Mutating a nanobody against an ANTAR domain-containing protein

A single tryptophan, the only one in the target, lies at one end of a helical surface lined with small polar, aliphatic and charged side chains. The target is an ANTAR domain-containing protein, possibly just one domain of it, and the binder is a 126-residue nanobody. All structures and binding outcomes here are computed, with none measured experimentally.

Target sequence: MMEQDYENWATTVAYSIVMHEGLDLALAAQNLDRCKTRNNRERLMEAIRTSLLEARSRNHMAAAQRL

Starting nanobody: QVQLVESGGGSVQAGGSLRLSCAASGNTFAIAVVGWFRQAPGKEREGVAALRVSDGSTYYADSVKGRFTVSLDNAKNTVYLQMNSLKPEDTALYYCAAVDYIGSRSLLDPDNYRYWGQGTQVTVSA

Predicted complex (target, then binder):
Amino acid sequence: MMEQDYENWATTVAYSIVMHEGLDLALAAQNLDRCKTRNNRERLMEAIRTSLLEARSRNHMAAAQRL
Amino acid sequence: QVQLVESGGGSVQAGGSLRLSCAASGNTFAIAVVGWFRQAPGKEREGVAALRVSDGSTYYADSVKGRFTVSLDNAKNTVYLQMNSLKPEDTALYYCAAVDYIGSRSLLDPDNYRYWGQGTQVTVSA
């Protein structure tokens, strides 16, 4: 079912963003590293932004070229 | 989660062609980008080509543009790297990689990728 697949997708992506980009940002901030903190904040924002844009594209699942 | 298996490597003379395959299995449903990387002895791993699954967009390193083509067979969950006009400097261990989100501007940056294959060797003789 597409709704269950979408929810599974969202959970998978959210977990990945938190565990990789969120952790990197938290560690940089904990270390008081201003350059890494800025960079990792931008990486986190990009991960969220691109995932929100991908959510629109997934509504065309019949045409999706899923790997 | 996601398993990637490369195949198609081998030895070839300069000017020849090879096609690498990357078969994906497991929870492939969420994959956003598949990339090809290579590492020659004594060098750092570098991005070669990438494909964004949602729209089929492709990206190439300058050193391979016009010679390499990345493509997707969605029915087989397989990504290919067609390598033409091979040169000795293309000799490397080639890796397939995937990720379920985009966390940087460059899809050729290996730090973007979370799932990695074991690699397949490509050797190009002069």

Numbering is sequential along each chain and follows no antibody scheme. In the starting model, the binder's CDR1 lies against target W9 and T12, CDR2 meets target E54, and CDR3 spans target S16, I17, E21, A47 and T50. Mutations are always in the binder, and each mutant is compared with the parent sequence, the best design up to that point.

1. S54->R, in CDR2, sharply decreases predicted affinity. The serine hydrogen-bonds to target E54, whereas the mutant cannot be placed on the target with confidence. Arginine could in principle pair with that glutamate, but it may be too long for the space, or be repelled by target R56 and R58.

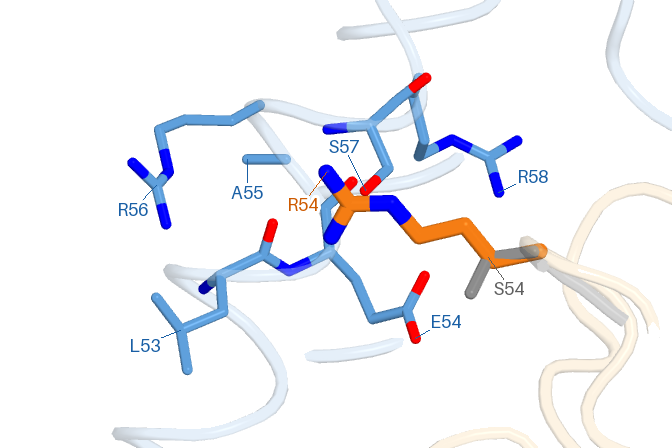
S54->R laid onto the parent's pose near target E54, R56 and R58, with the old side chain gray, the new one orange and target residues blue. Dashes in these pictures mark polar contacts in a single prediction; a bond that most other predictions lack is treated as absent in the text.

2. With F29->L/D100->E, predicted affinity decreases. F29 in CDR1 rests against target N8, W9 and R58, and D100 in CDR3 hydrogen-bonds to target S16. The mutant has no reliable binding pose, so the lost aromatic ring and the longer acid cannot be judged separately.

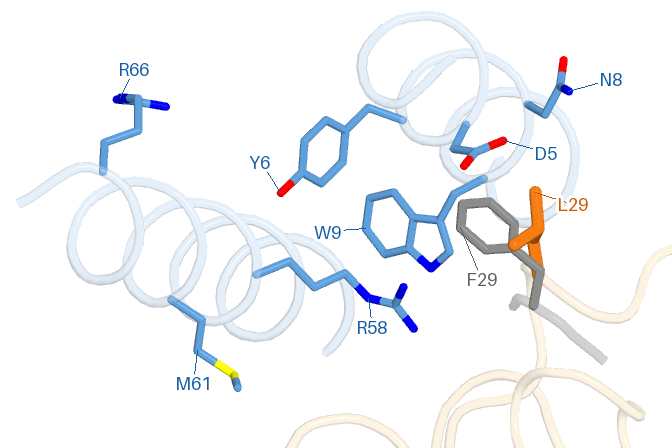
F29->L near target N8, W9 and R58.

3. I31->P, in CDR1, lowers predicted affinity. The isoleucine touches target L67, while proline finds no lasting partner. Binder F29 also loses target W9 and its backbone hydrogen bond to R58, and binder A30 leaves target T12. Proline's constrained backbone probably distorts the loop, and a new hydrogen bond from binder N112 to target R43 does not compensate.

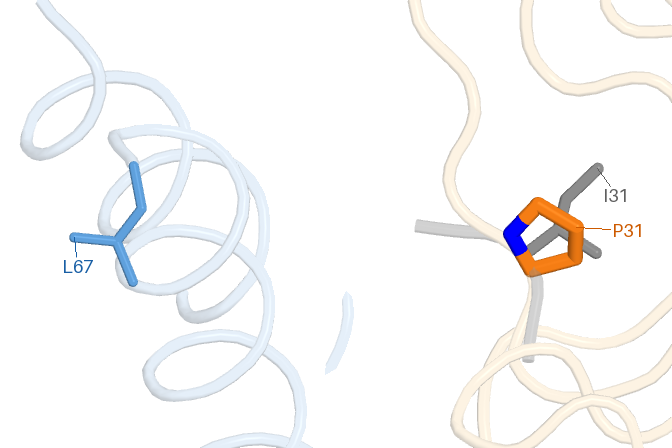
I31->P beside target L67.

4. N112->R, in CDR3, increases predicted affinity. Neither side chain holds a steady target contact, so the effect appears indirect. The pose shifts: binder G103 replaces I102 in making a backbone hydrogen bond to target T50, binder R105 settles against target R43, and binder R52 and S54 release target E54. This mutant becomes the parent sequence.

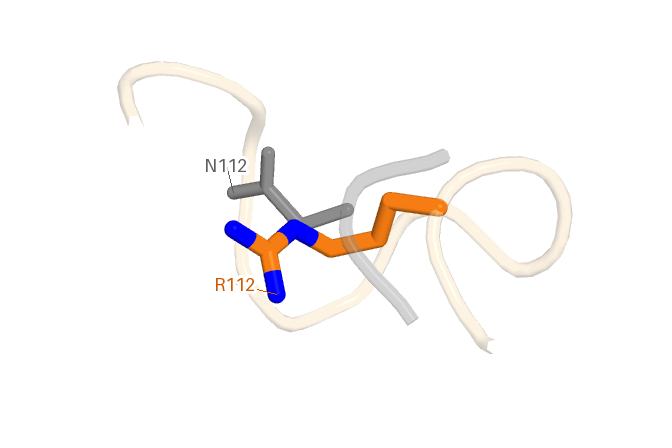
N112->R, with no target residue close enough to be drawn.

5. Predicted affinity decreases steeply with Y101->T. This CDR3 tyrosine lies across target S16, I17, E21 and A47 and hydrogen-bonds to E21. With threonine, the modelled pose becomes uncertain. Threonine keeps a hydroxyl but presumably lacks the reach to cover the patch and meet the glutamate.

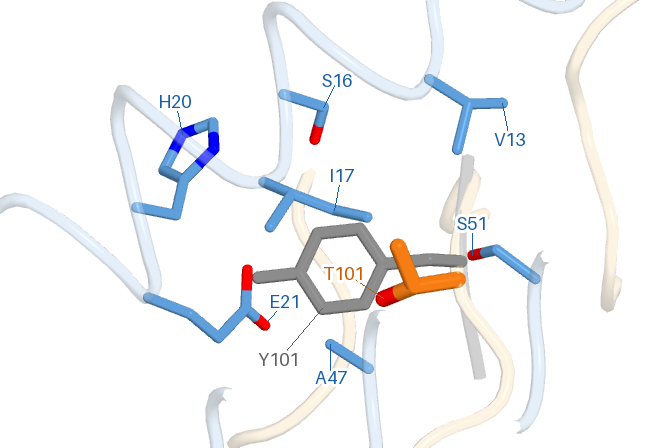
Y101->T among target S16, I17, E21 and A47.

6. Y101->I brings a decrease in predicted affinity. Isoleucine still covers target S16, I17 and A47, but loses both the packing and the hydrogen bond with E21. Binder R52 and S54 regain target E54 without making up the loss. A hydrophobic side chain seems to do only part of the tyrosine's job.

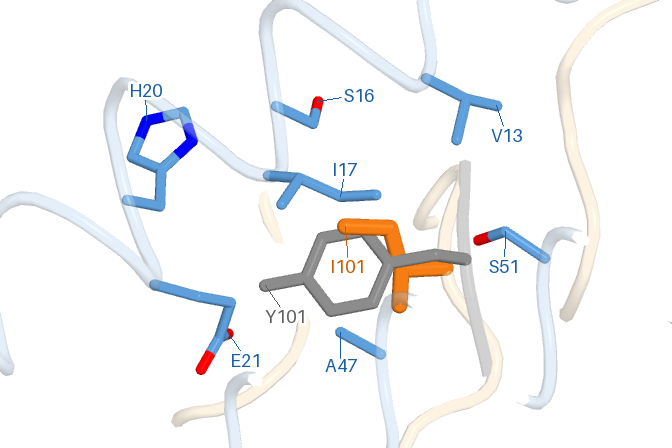
Y101->I facing target S16, I17, E21 and A47.

7. For F29->Y/Y101->I, predicted affinity decreases greatly. Y29 keeps target W9 and the backbone hydrogen bond to R58 but loses the parent's contact with D5. I101 now touches only target E21, with no hydrogen bond. The drop exceeds that of Y101->I alone, suggesting that the added hydroxyl at position 29 is unhelpful, at least in this combination.

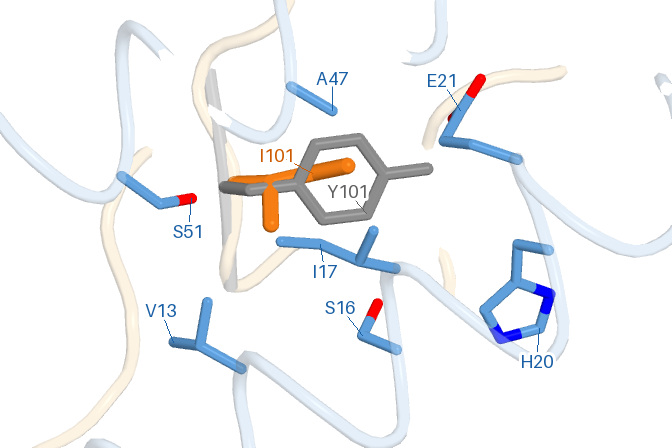
The mutant's Y101->I mutation near target S16, I17, E21 and A47.

8. S104->Y, in CDR3, causes a large decrease in predicted affinity. Serine sits against target E46, and tyrosine keeps that contact while adding R43. The contacts do not explain the loss, although a bulky ring may fit poorly among these charged side chains.

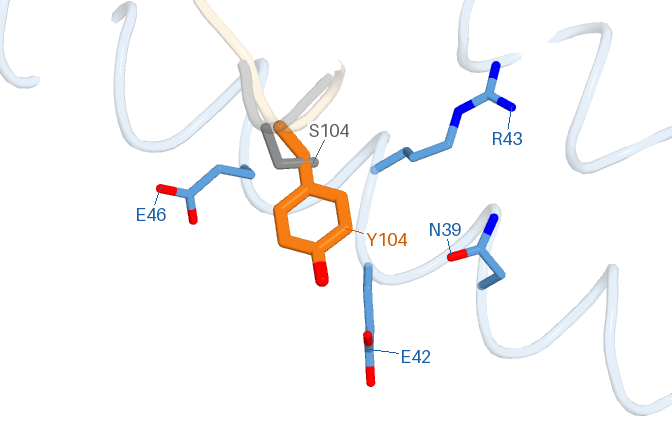
S104->Y beside target E42, R43 and E46.

9. A30->L/I102->S decreases predicted affinity. Leucine retains alanine's contact with target T12 and extends to W9, while position 102 only grazes target T50 as either residue. Binder S104 moves from target E46 to R43 and E21, hydrogen-bonding to the latter. The cost could come from crowding in CDR1 or from this rearrangement of CDR3.

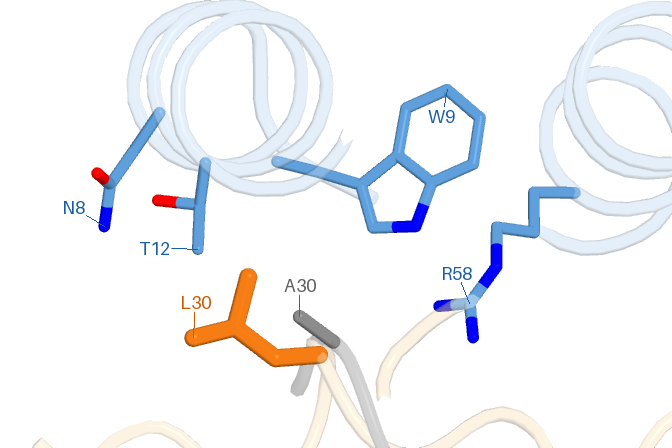
The A30->L mutation near target W9 and T12.

10. Predicted affinity falls with D100->E/Y101->L. Glutamate keeps the hydrogen bond to target S16 and shifts its packing from V13 to T12 and S16. Leucine holds target S16 and I17 but gives up A47 and E21. Elsewhere, binder R114 leaves target Y15, and binder R52 and S54 recover target E54. Given the other mutants at 101, the missing tyrosine is a likely cause, though it is not isolated here.

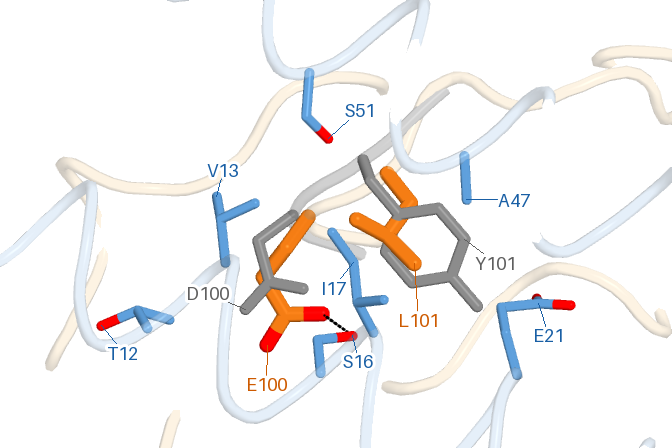
D100->E/Y101->L near target T12, S16, I17, E21 and A47.

11. D100->N raises predicted affinity. Asparagine preserves the hydrogen bond to target S16 and lies against that serine instead of V13. The amide is about the size of the acid but neutral, so it plausibly costs less to shield from water beside these uncharged residues. The mutation joins N112->R in the parent sequence.

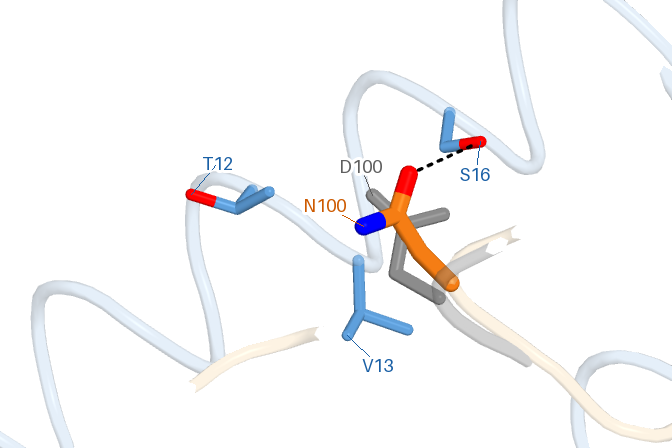
D100->N beside target T12, V13 and S16.

12. With A30->D/N100->Q, predicted affinity decreases. Aspartate adds target W9 to alanine's contact with T12, putting a charge against an aromatic ring. Glutamine still hydrogen-bonds to target S16 but no longer nestles against it. Either the charge or the longer amide could be responsible.

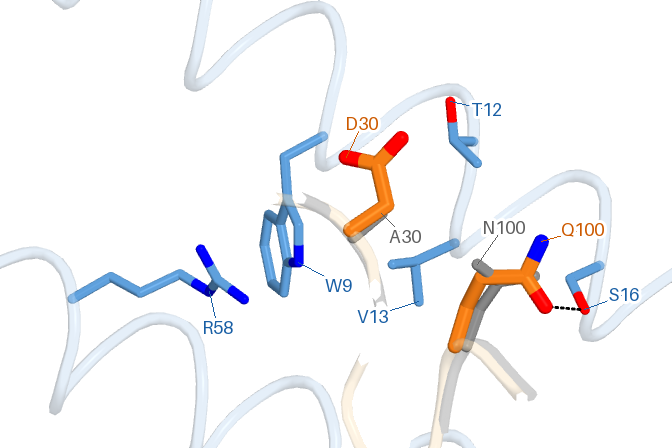
A30->D/N100->Q near target W9, T12 and S16.

13. A30->D/Y115->F lowers predicted affinity. D30 again meets target W9 and T12, while position 115 in CDR3 has no persistent target contact as either residue. Binder N100, although unchanged, loses its packing against target S16, which hints that a change in CDR1 can be felt in CDR3.

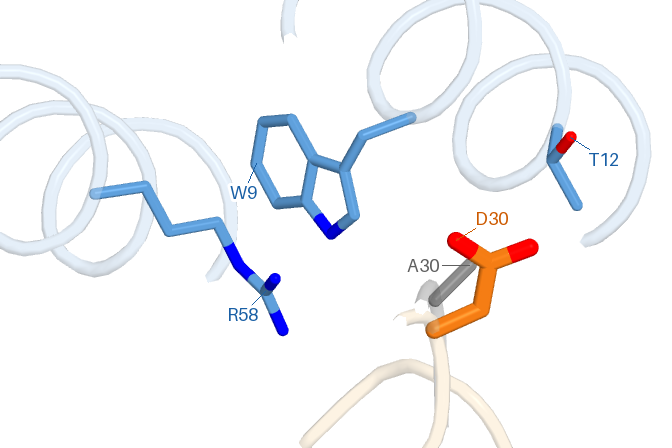
The mutant's A30->D mutation beside target W9 and T12.

14. A30->D on its own decreases predicted affinity. Aspartate touches target W9 and hydrogen-bonds to T12, while binder N100 gains a hydrogen bond to the T12 backbone but loses its packing on target S16. The new bonds apparently fail to repay the cost of a larger, charged group in alanine's place. This mutation may also account for the two preceding losses.

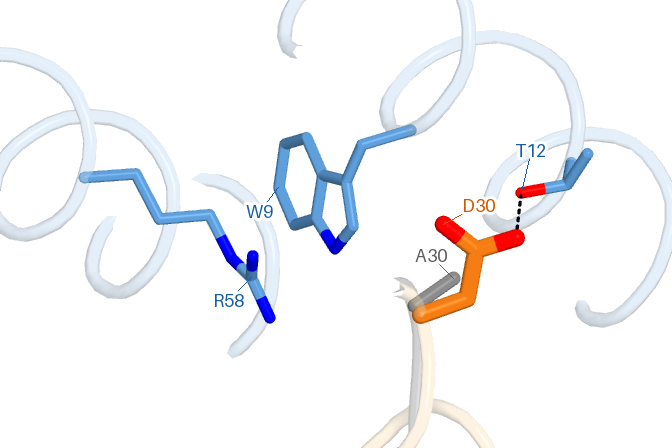
A30->D near target W9, T12 and R58.

15. Predicted affinity drops sharply for A30->D/I31->L. D30 lies against target W9 and T12 and hydrogen-bonds to T12, and binder N100 again loses its packing on target S16. Neither I31 nor L31 steadily touches the target in this pose. The contacts leave the extra loss over A30->D unexplained, but isoleucine may help to shape CDR1.

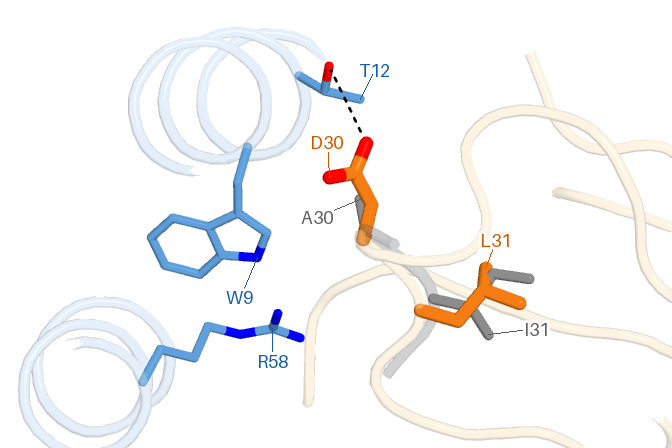
A30->D/I31->L near target W9, T12 and R58.

16. F29->Q/A30->D gives a decrease in predicted affinity. Glutamine keeps the backbone hydrogen bond to target R58, which needs no particular side chain, but loses phenylalanine's contact with W9. D30 trades target T12 for W9, and binder N100 no longer rests on target S16. Since A30->D is unfavorable by itself, the glutamine's share is uncertain.

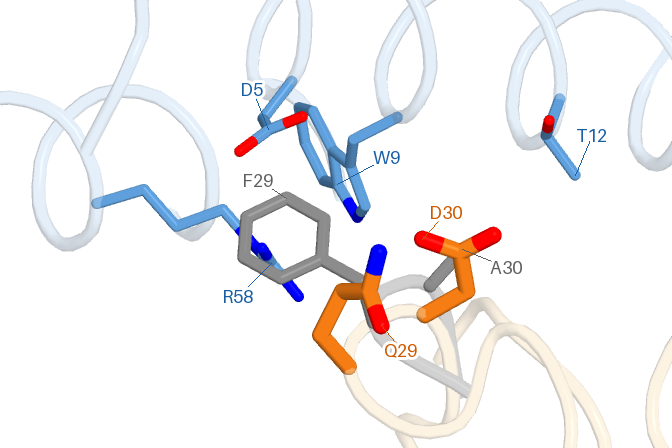
F29->Q/A30->D beside target W9, T12 and R58.

17. With L107->F/R114->A, both in CDR3, predicted affinity increases. Position 107 makes no steady target contact before or after, and alanine gives up R114's packing and hydrogen bond with target H20. That contact is therefore dispensable in this combination. Phenylalanine may support the loop, or removing arginine may ease its fit, but neither effect is isolated. Both mutations enter the parent sequence.

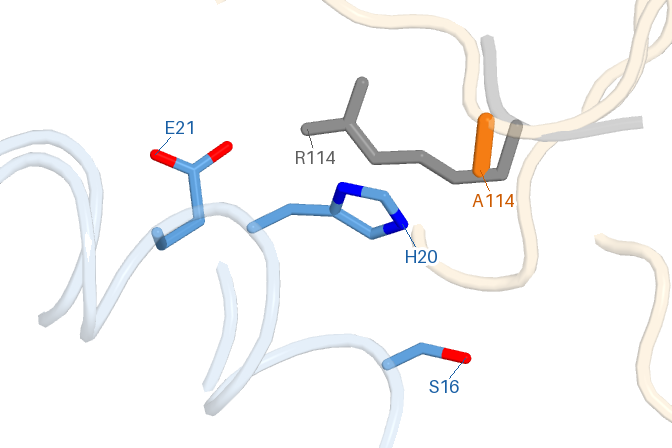
The R114->A mutation near target S16, H20 and E21.

18. I102->H decreases predicted affinity by a wide margin. In the current parent sequence, isoleucine lies against target T50 and E54, whereas histidine only brushes T50. Binder S54 loses its hydrogen bond to target E54, and binder R105 loses its salt bridge to target E21. The polar ring probably seats poorly, loosening contacts on both sides.

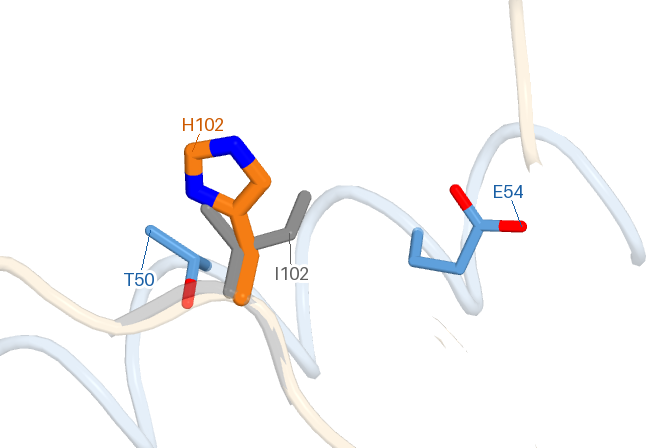
I102->H beside target T50 and E54.

19. For S104->K/R105->H, predicted affinity decreases. Lysine keeps target E46, adds R43 and forms a salt bridge with E42. Histidine stays against target R43 and relieves the closeness of like charges there, but loses arginine's salt bridge to target E21. Binder Y101 gains a hydrogen bond to target H20. The lost bridge may outweigh these gains, or position 104 may simply need to stay small.

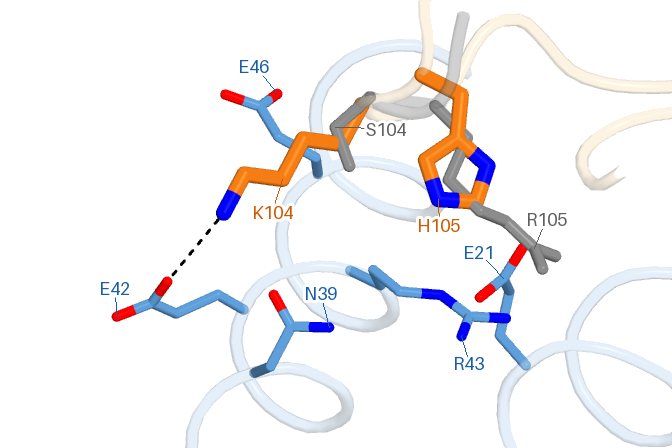
S104->K/R105->H among target E21, E42, R43 and E46.

The best design overall is mutant 17, which carries D100->N/L107->F/N112->R/R114->A relative to the start. Its predicted affinity is far higher than that of the starting nanobody, and its interface is modelled with confidence.

Final nanobody: QVQLVESGGGSVQAGGSLRLSCAASGNTFAIAVVGWFRQAPGKEREGVAALRVSDGSTYYADSVKGRFTVSLDNAKNTVYLQMNSLKPEDTALYYCAAVNYIGSRSFLDPDRYAYWGQGTQVTVSA

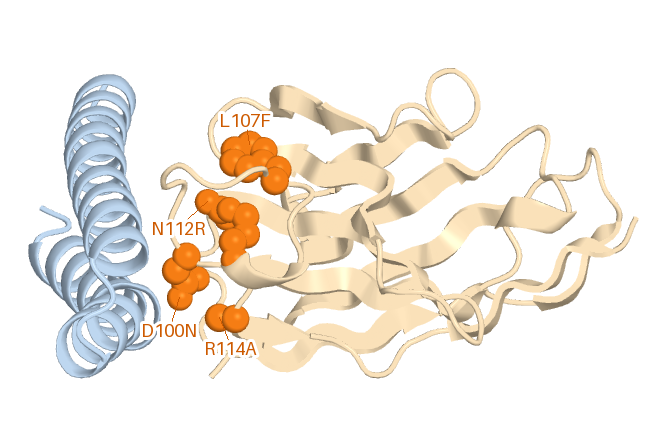
The whole final complex, with the target pale blue, the binder pale orange and side chains that differ from the start as orange spheres.

For this target, the predictions favor a tyrosine at binder position 101, covering target S16, I17 and A47 while hydrogen-bonding to E21. Beside it, they favor a short neutral amide at 100 for target S16 and an aliphatic side chain at 102 for target T50 and E54. In the best model, the backbone of binder G103 bonds to target T50, a small S104 sits against target E46, and binder R105 pairs with target E21 despite lying near target R43.

In CDR1, the favored arrangement is phenylalanine at 29 against target N8, W9 and T12, alanine at 30 against T12, and isoleucine at 31. In CDR2, it is a small hydrogen-bonding serine at 54 facing target E54. Binder R112, F107 and A114 accompany higher predicted affinity without steady target contacts, the last two only as a pair.

The predictions argue against replacing Y101, and against aspartate at 30, proline at 31, histidine at 102 and bulky side chains at 54 or 104. An added contact alone is a poor guide, since several mutants reach more of this surface yet are predicted to bind it less well.